# Tuning a minibinder against a fungal YCII-related domain

The starting design is a 70-residue minibinder that lays two helices and a strand against a YCII-related domain-containing protein from sordariomyceta. Every structure and binding outcome here is computed rather than measured.

Target sequence: MATEAPKKMEWLVVVPDFPGAHEKRIAVRPQHFANLGPVKESGVFQMGGAVLNEVPTSSDPKDFSFAGSTIVVLASSREEIKEILRQDVYAKEGVWDVENVSRFPS

Starting binder: MKKFKDLSPKQKKFVKMAAKAFKAMTEEEAKKFIPGGDFYFLDDDDNKTFRIYITEENGKPVPHAEIILN

Modelled complex:
Amino acid sequence: MATEAPKKMEWLVVVPDFPGAHEKRIAVRPQHFANLGPVKESGVFQMGGAVLNEVPTSSDPKDFSFAGSTIVVLASSREEIKEILRQDVYAKEGVWDVENVSRFPS
Amino acid sequence: MKKFKDLSPKQKKFVKMAAKAFKAMTEEEAKKFIPGGDFYFLDDDDNKTFRIYITEENGKPVPHAEIILN
């Protein structure tokens, strides 16, 4: 009999931004948020946010020093995590360095 | 100033997962994501910035979280 499908687990995922990606991240940030609904409703994307290098000086995202993003996702492998990330506008527009993603079990 | 007890259930879960990740990070990952021992997380859902850091108490890591911006 065929093997069972790989079991999905919750992972804390941290993906770095490419150097110099700040302006691009700001430009596409509204699209990123607009596209999150379906993946949150499916349960794949459970929560997330930006990772910052330092305390922000204001509430204006233009003033933030982004290091990358962190998300909690359901996935069965690092490659599946990369594929989830690749669907995001941040990956498509060259903000996220998906190949250097880190994952940590819940 | 709001502390861990004031976080939502999802935020509390995230802080606990982050604390576990800090213990599992390689030195290179830590330099990249927690370069001073502090993790600054801007939550997508309520647009607040959390400072997450770990202290050692009785030889065990203890996570802390503070809300920095509203």

The binder's helices cover the target's sheet, with F14 and M17 on target L12, and A21, A24 and M25 around target F104. On the binder's first strand, Y40 and L42 make backbone hydrogen bonds to target L52 and A50, and D44 in the following loop adds one to target G48. Binder K13 and D45 form salt bridges with target E10 and K40.

Each mutant is made from the best design so far, which I'll call the parent. Residues belong to the binder unless marked as the target's.

## 1. M to I at position 17

M to I at position 17 versus the parent: stronger predicted binding. The isoleucine, in the first helix, touches target L12, V72 and S106, just as methionine does. The gains appear elsewhere: F14 reaches target V72, D44 meets target L36, and N47 hydrogen-bonds to target R29. A stiffer, branched side chain may seat the helix better on this hydrophobic patch. This mutant becomes the parent.

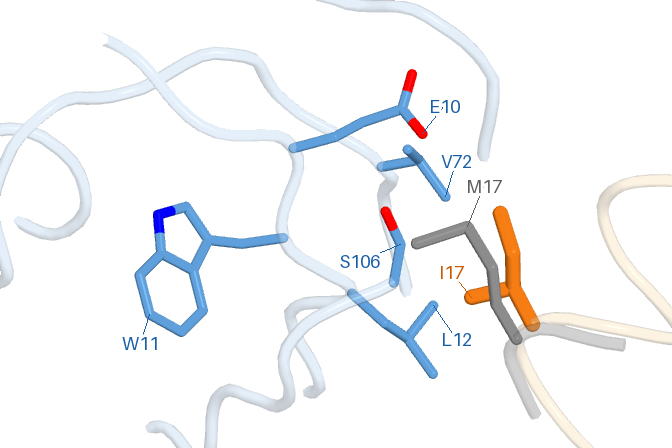
M to I at position 17, with the old side chain in gray, the new one in orange, and target residues including L12, V72 and S106 in blue. The close-ups each come from a single predicted structure, whose polar contacts are dashed; the text goes by what most predictions agree on, which may be fewer bonds.

## 2. A to F at position 21, L to I at position 42

The predicted outcome of A to F at position 21 with L to I at position 42 is a large loss of engagement. The new ring adds target L12 and V14 to alanine's contact with target F104, but M25 and E29 both lose F104, which suggests crowding. On the strand, I42 keeps the backbone bond to target A50 but stops packing against it. Either substitution could be responsible, and neither is kept.

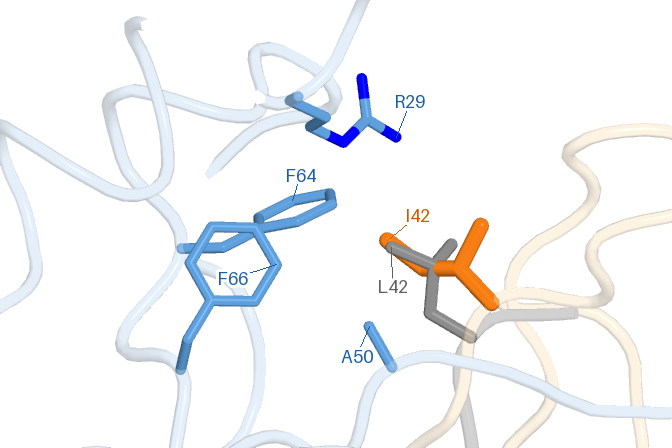
L to I at position 42, with target R29, A50, F64 and F66.

## 3. F to M at position 41

The model says F to M at position 41 weakens the interface. In the parent, this strand residue lies over target G48, G49 and T70. Methionine only grazes the glycines, the binder shifts, and Y40 loses its backbone bond to target L52. Glycines leave the backbone exposed, and a flat ring probably covers that surface better than a flexible chain. The parent keeps F41.

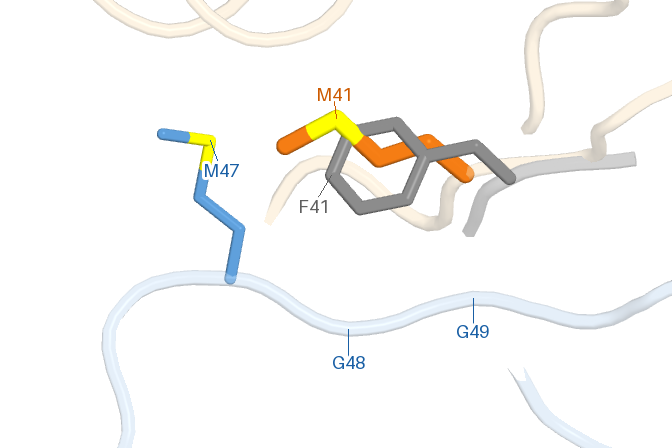
F to M at position 41 near target M47, G48 and G49, with the old binder laid onto the new pose.

## 4. F to M at position 33, Y to D at position 40

F to M at position 33 plus Y to D at position 40, against the parent: much weaker in the prediction. In the second helix, M33 keeps target V14 and trades target P16 for F104. D40 still bonds to and touches target L52, but gives up tyrosine's reach across target N53, E54 and V55. Uncovering that loop is a plausible cost, though position 33 may contribute too. Both are dropped.

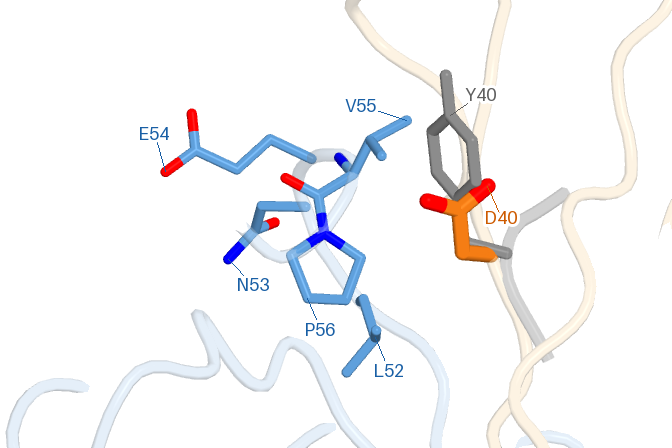
Y to D at position 40, alongside target L52 through P56.

## 5. F to Y at position 4, D to E at position 45

For predicted engagement, F to Y at position 4 with D to E at position 45 brings no real change. Both sit in loops. Position 4 has no lasting contact with the target either way, and glutamate preserves aspartate's salt bridge to target K40. Charge may matter more than length there. The parent stays.

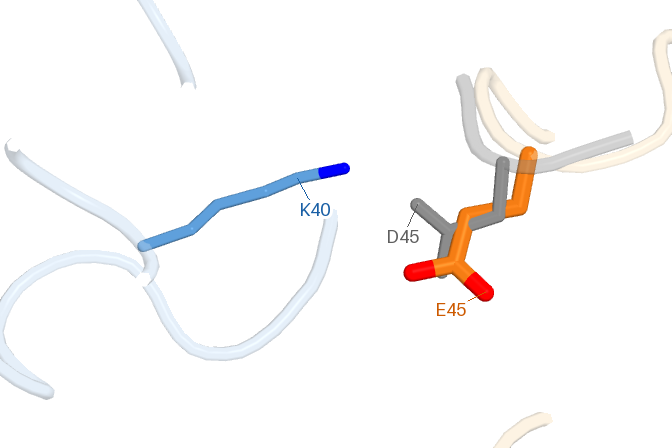
D to E at position 45, with target K40.

## 6. L to N at position 42, T to I at position 49

The model says L to N at position 42 with T to I at position 49 leaves the interface about as strong as before. N42 retains the backbone bond to target A50 and the contact with target F64, but no longer packs against A50. On the second strand, I49 adds target L52 and F64 to threonine's contact with target P56. That extra hydrophobic cover may offset losing leucine, or both changes may be neutral. Neither carries forward.

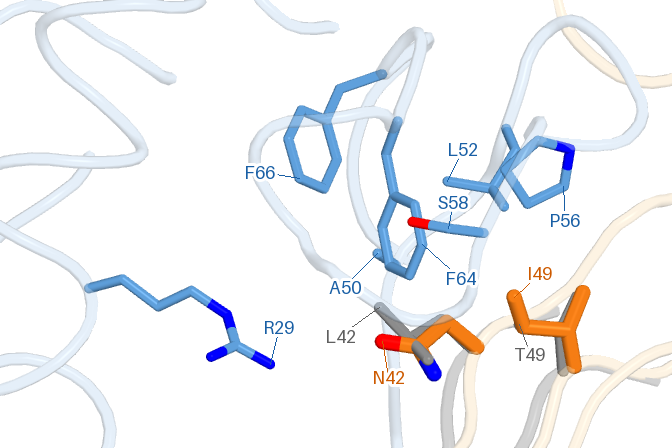
L to N at position 42 and T to I at position 49, near target A50, L52, P56 and F64.

## 7. L to I at position 42, N to V at position 47

L to I at position 42 and N to V at position 47, compared with the parent: far weaker predicted binding. I42 loses leucine's hold on target A50 and F64, backbone bond included, and merely brushes target G48 and G49. Valine, on the second strand, has no polar side chain, and asparagine's hydrogen bond to target R29 disappears. Both losses could matter, and the parent is unchanged.

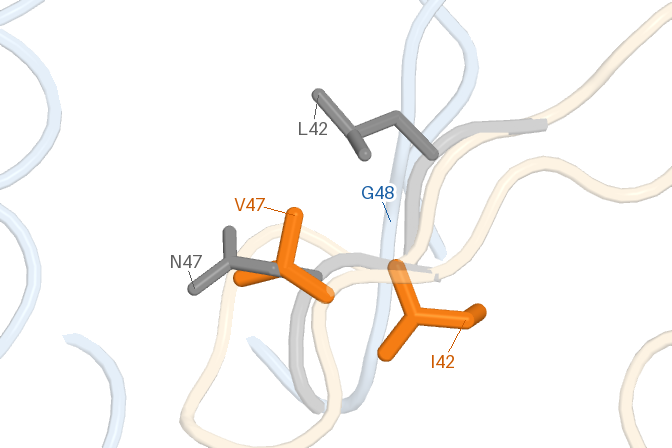
L to I at position 42 and N to V at position 47 near target G48, with the old binder laid onto the new pose.

## 8. K to A at position 13, A to L at position 21

The computed result of K to A at position 13 with A to L at position 21 is a large loss. The binder cannot be placed reliably, so there are no new contacts to interpret. In the parent's first helix, K13 pairs with target E10 and rests on target M47, while A21 touches target F104. Alanine cannot make that salt bridge and leucine may crowd the helix, but both explanations are inferences. Neither substitution is kept.

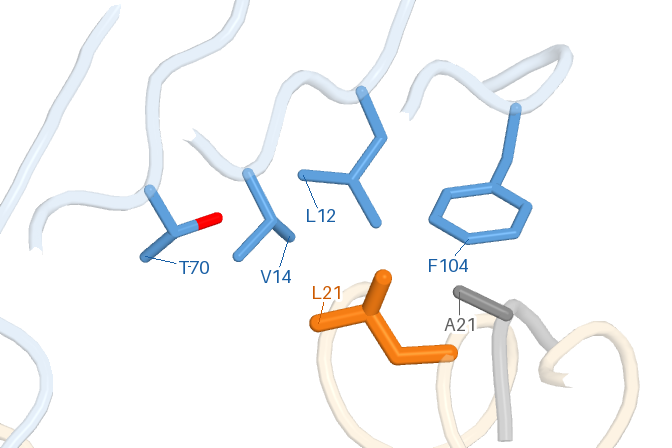
A to L at position 21, with target L12, V14, T70 and F104.

## 9. A to L at position 21, D to W at position 44

According to the model, A to L at position 21 with D to W at position 44 greatly weakens the interface. L21 touches target L12 as well as F104, while I17 loses target V72. W44 keeps the backbone bond to target G48, leaves target F33 and spreads onto target K40, F45, M47 and I71. The wider contacts don't explain the result, though the added bulk may fit poorly at either site. The parent stands.

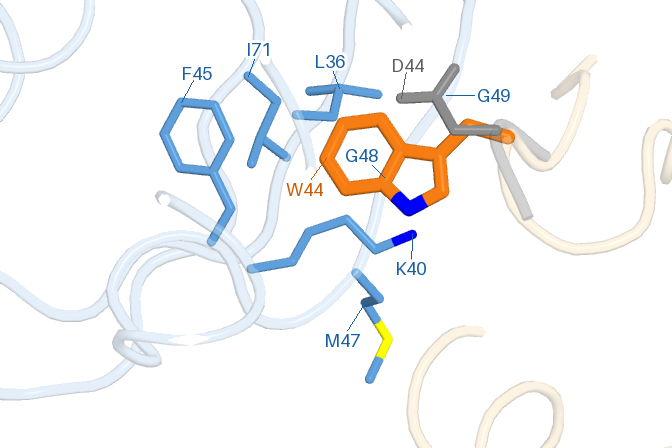
D to W at position 44, with target residues including L36, K40, F45 and I71.

## 10. Y to W at position 40, D to E at position 43

Y to W at position 40 plus D to E at position 43, versus the parent: much weaker as modelled. W40 still touches target L52 and V55 but loses target N53 and E54, and position 43 loses its faint contact with target G48. The backbone bonds from position 40 to target L52 and from L42 to target A50 both vanish, so disturbed strand pairing is a likely cause. Both substitutions are discarded.

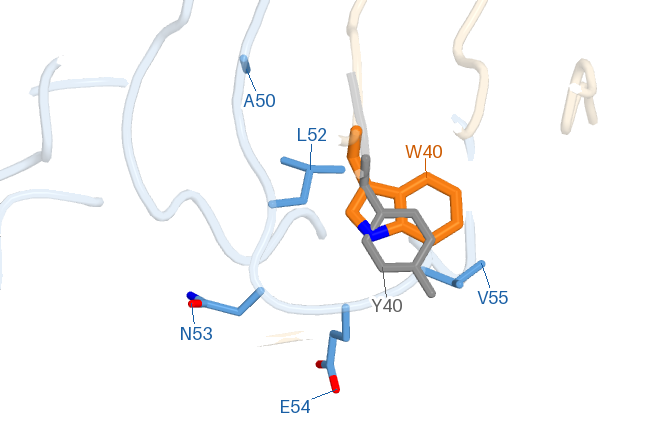
Y to W at position 40, with target A50 and L52 through V55.

## 11. F to Y at position 33, F to M at position 39

The outcome of F to Y at position 33 with F to M at position 39 is an improvement in predicted engagement. Y33 keeps target V14 and P16 and adds target V51. On the first strand, M39 only skims target V51, where phenylalanine packs against both V51 and T70 of the target. Removing one ring may let the other settle, but this pair cannot tell us which substitution helps. Both enter the new parent.

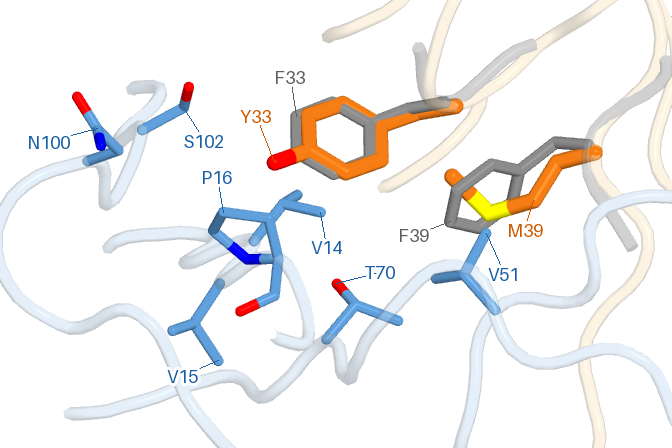
F to Y at position 33 and F to M at position 39, near target V14, P16, V51 and T70.

## 12. Y to V at position 40, F to T at position 41

The model says Y to V at position 40 with F to T at position 41 weakens the interface. V40 touches only target V51, losing the backbone bond to target L52. T41 leaves target G48, G49 and T70 to hydrogen-bond with target A50 and touch target L52. Without its two rings the strand seems to slip out of register, and F14 and A24 lose target contacts too. The parent stays.

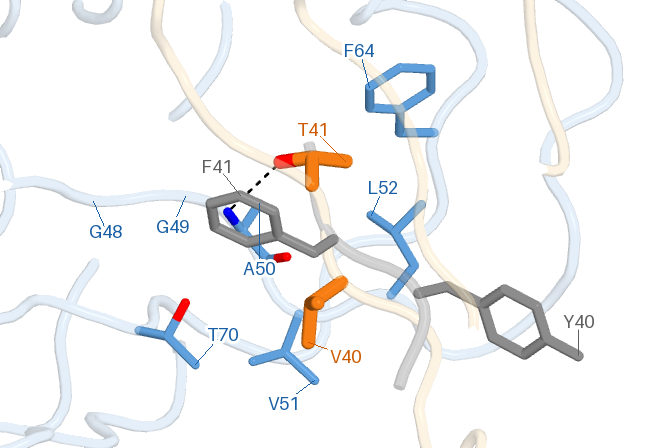
Y to V at position 40 and F to T at position 41, near target G48 through L52 and T70.

## 13. M to L at position 25, D to H at position 44

M to L at position 25 and D to H at position 44, against the parent: far weaker predicted binding. Both loop positions keep their contacts, L25 with target F104 and H44 with target F33, G48 and G49. Histidine also reaches target L36, while Y33 loses target V51. These small changes don't account for so large a drop. Losing negative charge near target K40 is one possibility. Neither substitution is retained.

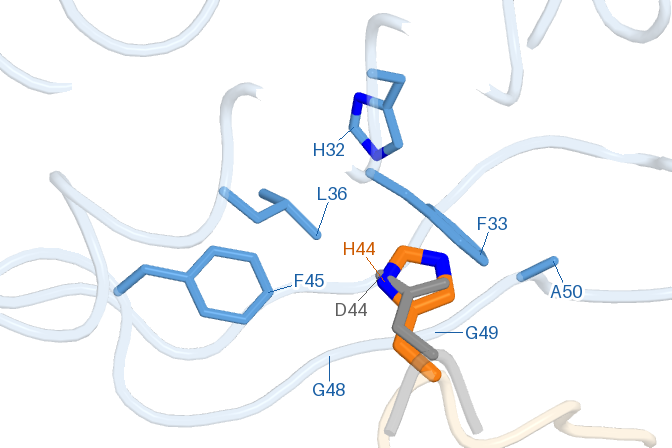
D to H at position 44, with target residues including F33, L36, G48 and G49.

## 14. L to I at position 42, L to N at position 69

The predicted effect of L to I at position 42 with L to N at position 69 is a loss of engagement. I42 keeps its backbone bond and target F64, but its packing moves from target A50 to L52, and Y33 loses target V51. Position 69, on the third strand, makes no consistent contact before or after. Isoleucine's branching next to the backbone may suit position 42 poorly, though that effect isn't isolated. The parent is unchanged.

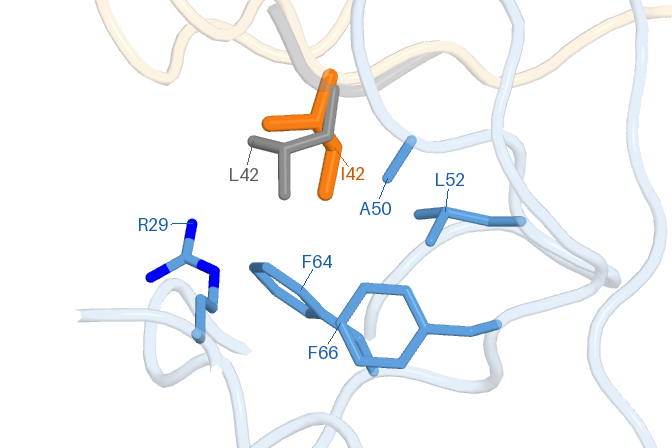
L to I at position 42, near target A50, L52 and F64.

## 15. F to M at position 41

The model says F to M at position 41, now alongside Y33 and M39, sharply weakens the interface. Methionine gives up the ring's packing on target G48, G49 and T70 for glancing contact with target M47 through G49. K32 and Y33 gain hydrogen bonds to target N100, but A24 loses target F104 and E29 its bond to target S102. The ring appears to help position the helices as well as the strand, and F41 stays.

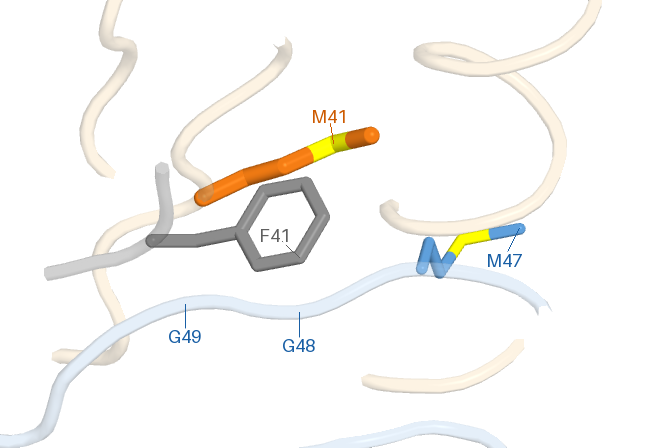
F to M at position 41 beside target M47, G48 and G49, with the old binder laid onto the new pose.

## 16. Y to F at position 33, I to V at position 68

Y to F at position 33 plus I to V at position 68, versus the parent: about equivalent in the prediction. Phenylalanine keeps target V14, P16 and V51 and adds target V15. On the third strand, either residue at position 68 just grazes target V55. The tyrosine hydroxyl thus looks dispensable, which hints, without proving it, that M39 matters in mutant 11. Neither substitution is adopted.

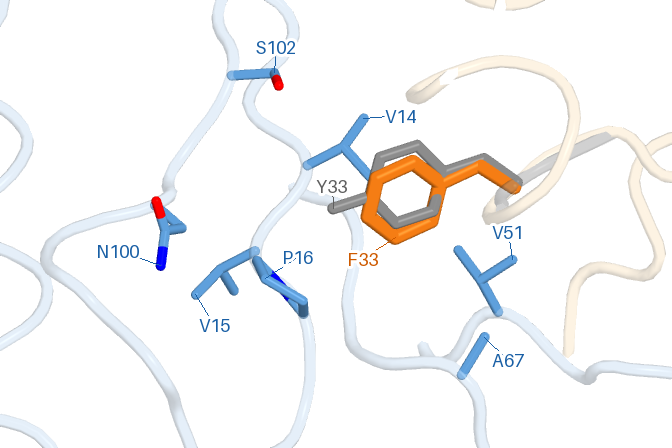
Y to F at position 33, near target V14, V15, P16 and V51.

## The best design and what the target wants

Mutant 11 is the best overall, carrying M to I at position 17, F to Y at position 33 and F to M at position 39. It is predicted to bind far better than the start, with a confidently modelled interface.

Final binder: MKKFKDLSPKQKKFVKIAAKAFKAMTEEEAKKYIPGGDMYFLDDDDNKTFRIYITEENGKPVPHAEIILN

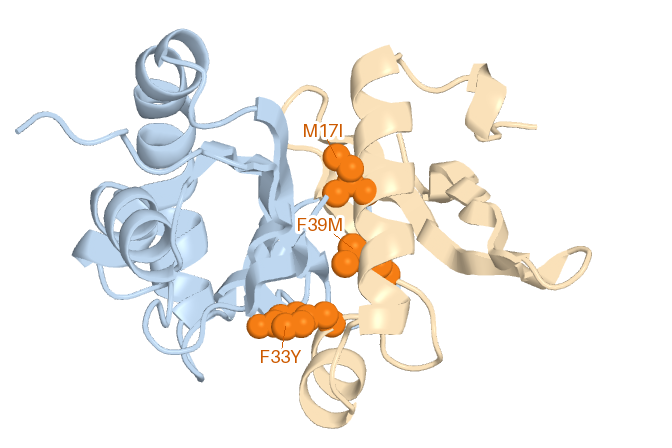
The whole final complex, with the target in pale blue, the binder in pale orange and the side chains that differ from the start as orange spheres.

The predictions favor a binder whose backbone pairs with target L52, A50 and G48 through positions 40, 42 and 44. The clearest side-chain preference is phenylalanine at 41, covering the target's two glycines. Tyrosine at 40, leucine at 42 and aspartate at 44 also look worth keeping, although asparagine at 42 is tolerated alongside I49.

In the helices, the predictions favor isoleucine over methionine at 17, a small residue at 21, and an aromatic ring at 33 paired with methionine at strand position 39. The best design also retains F14 on the hydrophobic patch, K13 opposite target E10, and an acid at 45, where either aspartate or glutamate reaches target K40.

The firmest thing to avoid is methionine at 41. Bulk at 21, isoleucine at 42, rings at 44 and each replacement tried for Y40 also accompany weaker predicted binding, but only ever in double mutants, so treat those as cautions.